# Side-chain substitutions in a minibinder against a Leviviricetes maturation protein

The starting design was a 64-residue minibinder whose two helices lay across the β-strands of the maturation protein from Leviviricetes.

Target sequence: MALADPAVVTINAVAKNLVRVRQDGYSSEYILTESTQEFRFNVRNTTYVDKKRGGAIINRHNVEIINNVFPVAPSTVGIRRKAYVVIENQQGDTLADPVNVALGLLAYLTASSGANITKMLNSES

Starting design: SLEDEIKEFIESAAIWAKFNARQYALEQKRFAEGGEPTKEYFKVSDKIWDDLDRELQEASDKYA

In silico complex, binder last:
């Protein structure tokens, strides 16, 4: 099942509608260009073989959001913000279980209005 | 072994850093060319992602 087009990512309470600009069987790329910045949202699904675990086939899911704030002349350097998640699940596993693990991580990160994210950005651990 | 797990982690971190640097460089090139993603942009983007996947698989195999 394909992800929605546009991909809607809400940032600072503003819905950003990113339009799909590329899709194939394993990946999709989305972009929203504004006057002073752009947002990109990329999804890629791949597989690898884990020889340490008896040749288990692992699905790897990369999901990233990138915000590029354009330079303001005379500066040639903008600001880049990136957050990404890598979720892995083993083929043959019960899908609900890796979903719940991923949900646990994301709930931790978003709890209390992102307090843990703020702590990490202040180099707290 | 723990030593092998640490080596794989370090190598993987370098592979992700390389991916991020290449992605950034491609973004800057696209901006310099007017901001529109072209067929060449997507071709290079695909290679950058393919290289990441291949290199991570190789690192996993190396320390298996």

Helix 1 met target R40, R80 and K82, while helix 2 set aspartates against target R22, R44 and R60. Aromatic side chains packed among these charged contacts. All structures were predicted, and every judgment of binding was computed from their interfaces rather than measured. Each round modified the best design so far and was compared with it.

## Round 1: D53P

Binder D53, in helix 2, formed salt bridges with target R44 and R60 and rested against T46. Proline was predicted to impair binding severely, and no reliable binding pose emerged. It probably distorted the helix as well as removing the charge.

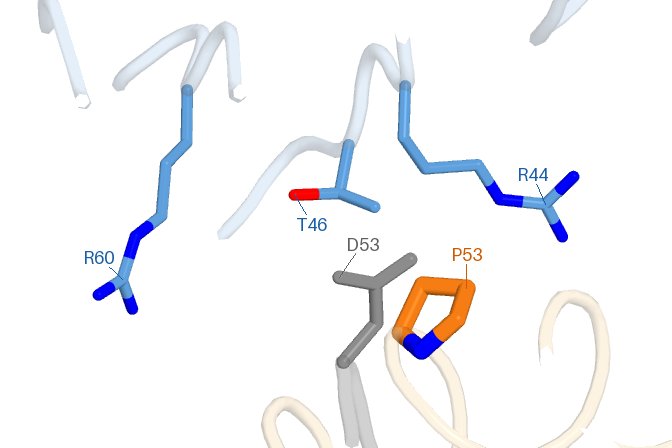
D53P near target R44, T46 and R60, with the old side chain gray, the new one orange and target residues blue. Only one of the repeated predictions is pictured each time, with dashes for its possible hydrogen bonds; the discussion ignores those that don't recur across predictions.

## Round 2: Q23A + F31G

In helix 1, Q23 hydrogen-bonded to target E64, R80 and K82, while F31 lay against target E38, N68 and F70. The variant was far less likely to bind, by the model, and could not be placed with confidence. Either truncation may have removed needed contacts.

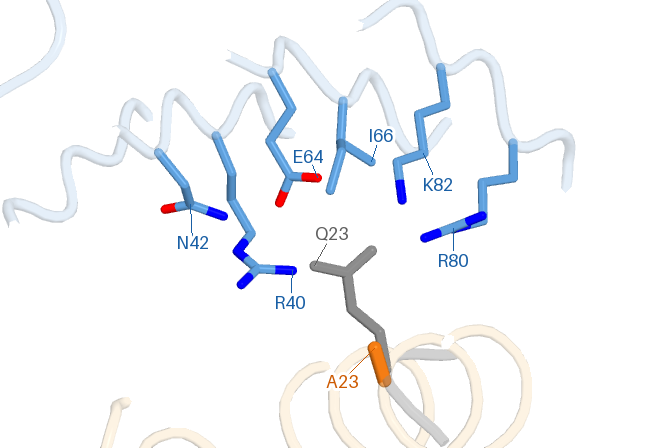
Q23A, laid onto the earlier pose, near target E64, R80 and K82.

## Round 3: E27W

Binder E27 paired with target R40 and R80 and hydrogen-bonded to N68. Predicted binding diminished sharply with tryptophan, leaving the pose uncertain. A bulky neutral ring presumably could not replace an acid between two arginines.

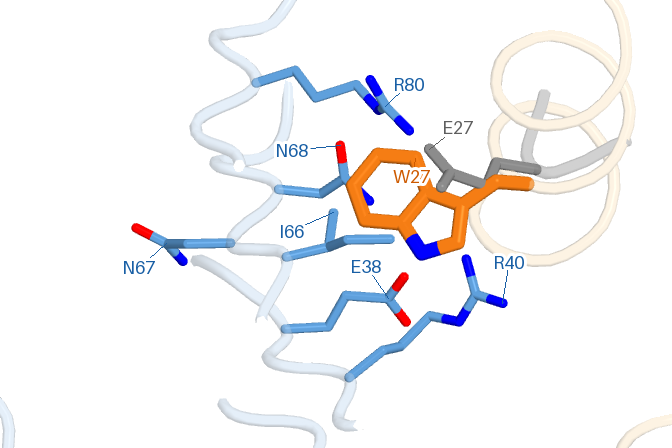
E27W, laid onto the earlier pose, near target R40, N68 and R80.

## Round 4: Q23E

This substitution put a similarly sized acid in place of the glutamine bonded to target E64, R80 and K82. It was predicted to improve binding and was carried forward. Binder E23 formed salt bridges with target R40 and K82, which apparently outweighed repulsion from target E64.

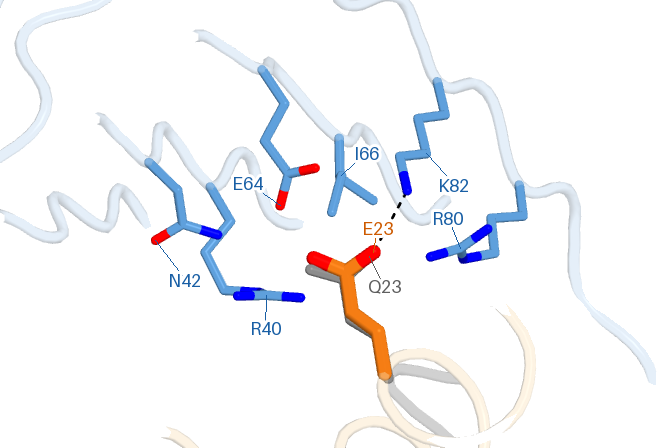
Q23E among target R40, E64, R80 and K82.

## Round 5: F31R + P37F

Binder F31 contacted target E38, N68 and F70, and P37, in the binder's loop, touched target I31. Together the substitutions were predicted to impair binding. With no dependable pose, contacts could not explain the loss or assign it to either change.

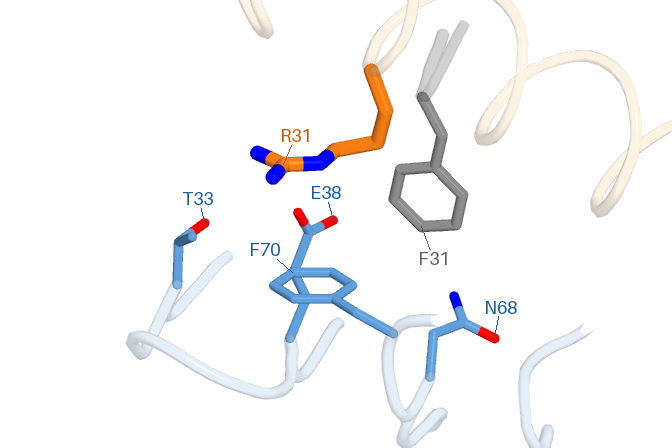
F31R beside target E38, N68 and F70.

## Round 6: E5Q + W49R

Binder E5 only grazed target K52, whereas W49, in helix 2, packed against target R44, N62 and E64. The model rated this pair less likely to bind and found no convincing placement. Exchanging a broad ring for a positive charge near target R44 was a plausible cause, though not isolated.

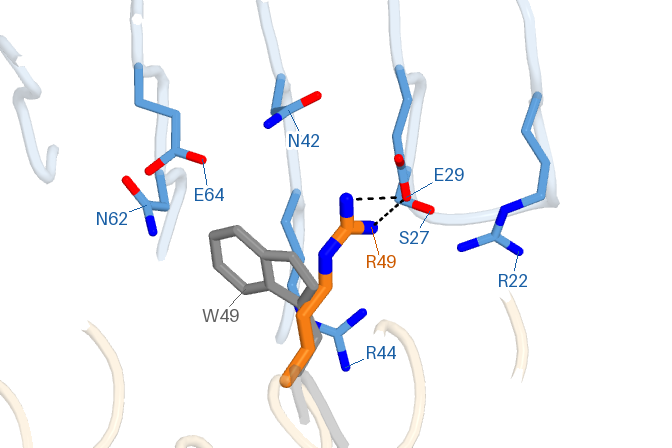
W49R near target R44, N62 and E64.

## Round 7: E5Y + R30D + D46E

Binder E5 brushed target K52, R30 paired with target E38 close to R40, and D46 paired with target R22 close to the target's D24. The combination was predicted to diminish binding greatly. Its pose was unresolved, so disruption of either salt bridge remained only a possible explanation.

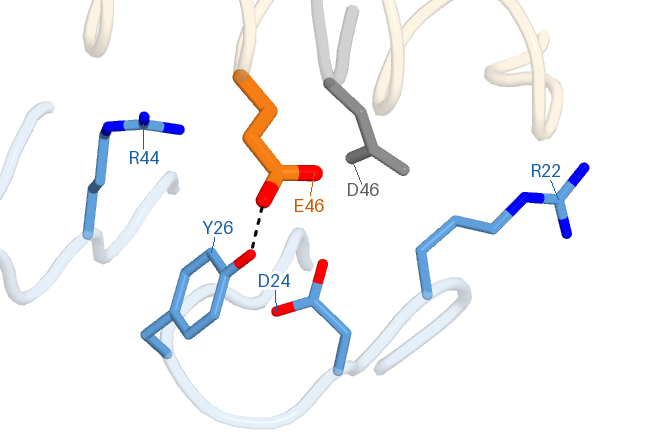
D46E near target R22, D24 and R44.

## Round 8: E23R

This substitution reversed the charge that bridged target R40 and K82. Binding became much less likely, by the model, with no trustworthy pose. Arginine was probably repelled by the basic cluster that had favored glutamate.

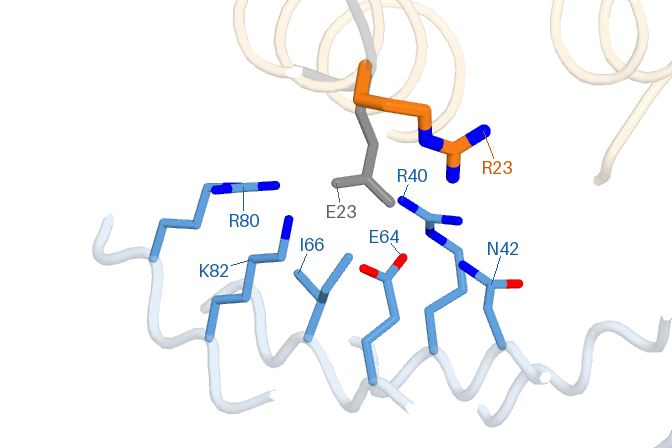
E23R, laid onto the earlier pose, near target R40, R80 and K82.

## Round 9: F31L + K39E + S60N

Binder F31 rested on target E38, N68 and F70. In helix 2, K39 had no persistent partner and S60 skimmed target V49 and D50. Predicted binding was essentially unchanged, and the substitutions were not kept. Binder L31 made only glancing contact and E39 nothing lasting, but N60 hydrogen-bonded to target D50 and the K51 backbone. Gains and losses may have cancelled.

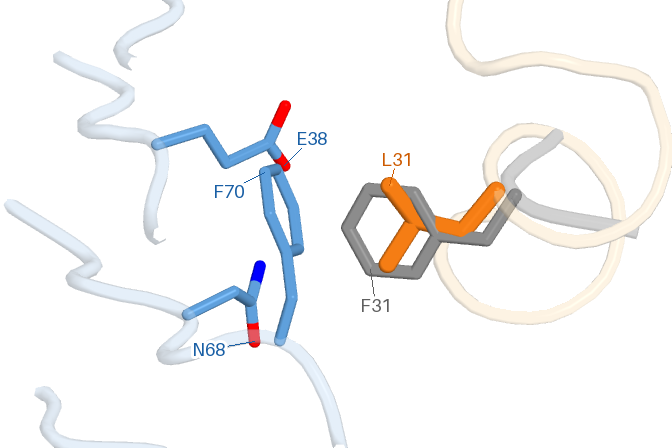
F31L beside target E38, N68 and F70.

## Round 10: Y24D + R30Q

In helix 1, Y24 leaned on target R80, and R30 paired with target E38 while lying near the like-charged R40. The pair was predicted to boost binding and was retained. Binder D24 still packed against target R80, which gained bonds to binder N20 and E23, and Q30 hydrogen-bonded to target R40. Although R40 lost its salt bridges to binder E23 and E27, a more negative helix probably suited this basic patch.

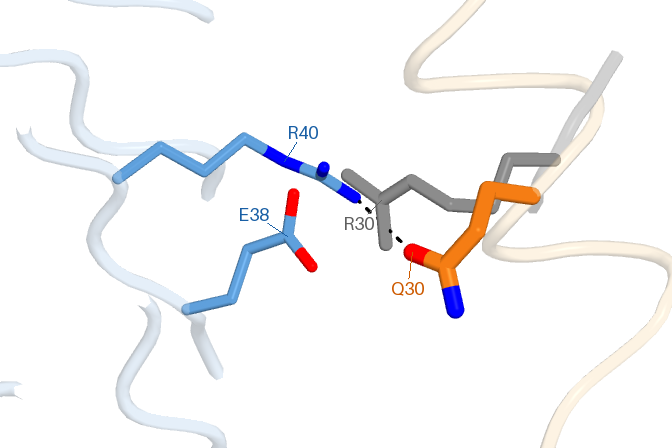
R30Q beside target E38 and R40.

## Round 11: A13N + F31R + S60N

Binder A13 had no stable target contact, F31 now rested on target F70, and S60 lightly touched target V49. This variant was more likely to bind, by the model, and became the best design so far. Binder N13 remained unengaged, R31 kept the contact with target F70, and N60 again bonded to target D50 and the K51 backbone. Those bonds may have helped, as may new salt bridges from binder D24 to target R80 and from binder D53 to target R60, but no substitution could be credited alone.

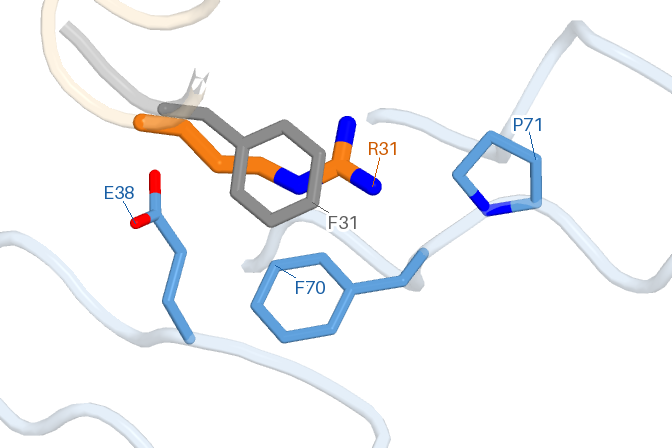
F31R near target E38, F70 and P71.

## Round 12: P37F + S45Y

Loop residue P37 sat against target V21, and S45, in helix 2, scarcely reached target E29. The two aromatic replacements were predicted to improve binding, and both were kept. Binder F37 covered target V21 and I31, while Y45 lay across target E29 and N42, suggesting that larger rings filled unused space. The design now held both F31R and P37F, the pair rejected in round 5, so their effect appeared to depend on the surrounding sequence.

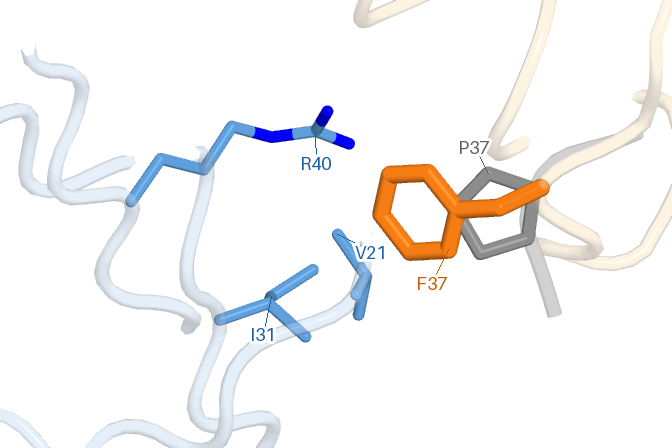
P37F near target V21, I31 and R40.

## Round 13: F37E

Glutamate replaced the loop ring covering target V21 and I31. The model predicted a large impairment of binding. Binder E37 still reached both residues, so the likely penalty was holding a charge against a hydrophobic patch.

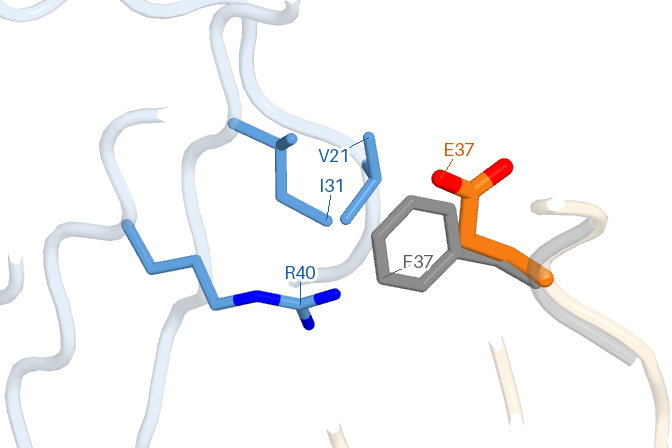
F37E near target V21, I31 and R40.

## Round 14: F37L + W49R

Binder F37 contacted target V21 and I31, and W49 contacted target R44 and N62. Replacing both was predicted to diminish binding. Leucine retained only target V21. Binder R49 bonded to target D24 and S27 but approached the positive R22, and target R44 lost its salt bridges to binder D46 and D50. Reduced packing, crowded positive charge or both could have been responsible.

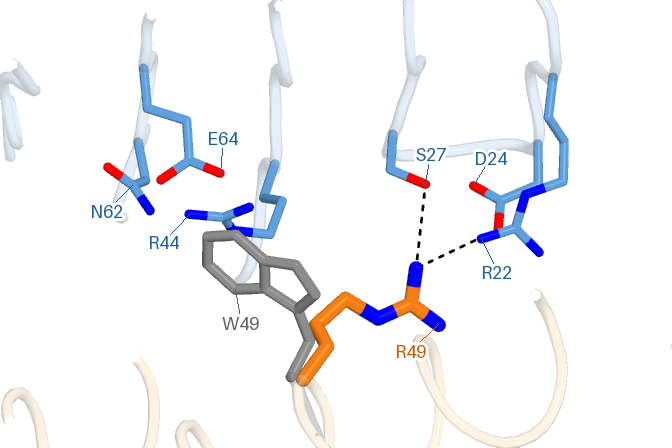
W49R near target R22, D24, S27 and R44.

## Round 15: F42K

In helix 2, F42 packed against target V21, R22 and E29. Lysine made the design less likely to bind, by the model. It kept only the contact with target R22, probably trading useful packing for charge repulsion.

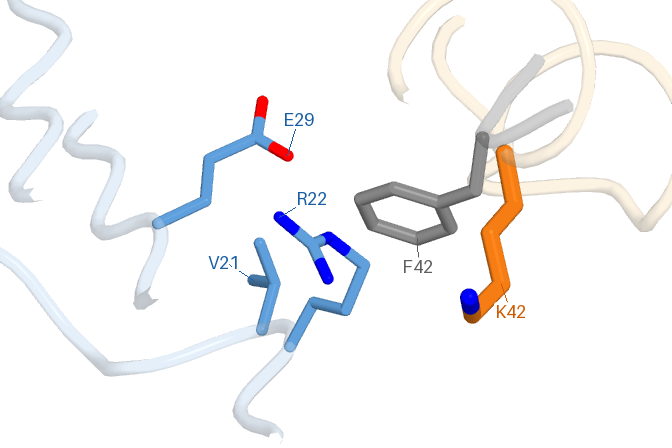
F42K beside target V21, R22 and E29.

## Round 16: N20D + E23Q

Binder N20 hydrogen-bonded to target R80 and K82, and E23 formed salt bridges with the same pair. The exchange left predicted binding about level and was not adopted. Binder D20 took over both salt bridges, while Q23 hydrogen-bonded to target E64 and K82. The acid could apparently serve from either helical turn.

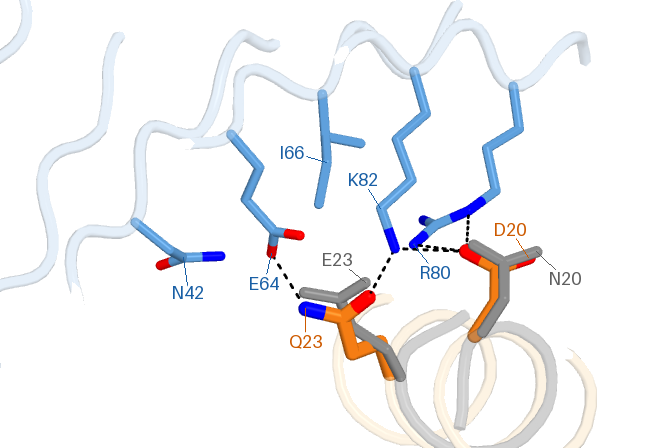
N20D + E23Q near target E64, R80 and K82.

## Round 17: Y63L

Binder Y63, at the end of helix 2, made marginal contact with target K52. Leucine was predicted to impair binding substantially, even though it packed against that lysine. Binder F42, D46 and D53 lost interactions with target V21, R44 and T46, respectively, but the local contacts did not explain so large a drop.

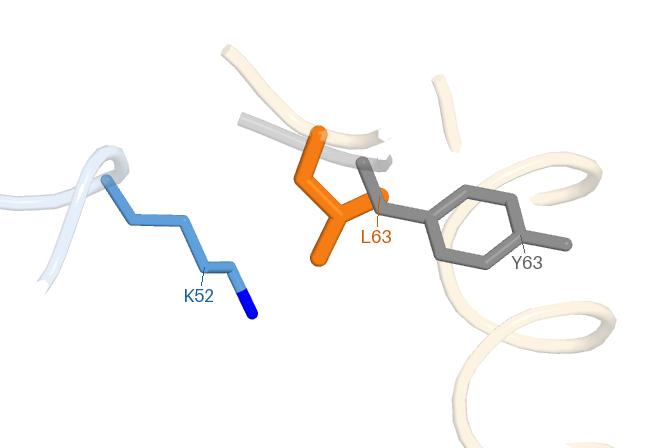
Y63L beside target K52.

## The final design: A13N + Q23E + Y24D + R30Q + F31R + P37F + S45Y + S60N

The best design overall came from round 12 and was far more likely to bind than the starting design, by the model, with a confidently predicted interface.

Final sequence: SLEDEIKEFIESNAIWAKFNAREDALEQKQRAEGGEFTKEYFKVYDKIWDDLDRELQEANDKYA

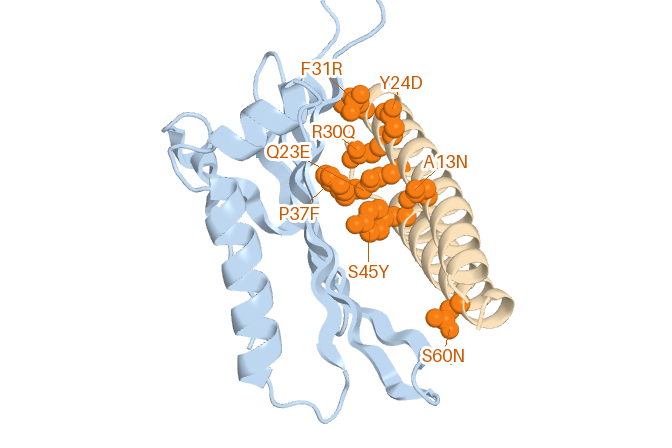
The final complex, with the target pale blue, the binder pale orange and side chains that differ from the start as orange spheres.

The predictions favored a binder that met this target's basic strands with acids. On helix 1, these were D24, E27 and an acid at position 23 or 20, grouped around target R80 and K82. On helix 2, D46, D50 and D53 faced target R22, R44 and R60. Broad rings supplied the packing: F37 and F42 around target V21, Y45 over target E29 and N42, and W49 against target R44. The binder's amides Q30 and N60 added hydrogen bonds, although they, like D24 and Y45, were introduced only in combinations.

The predictions disfavored positive charge at binder positions 23 and 42 and probably 49, an acid at 37, tryptophan at 27, proline at 53 and truncation of 23 and 31 together. They also favored keeping Y63 over leucine, despite its sparse contact with the target.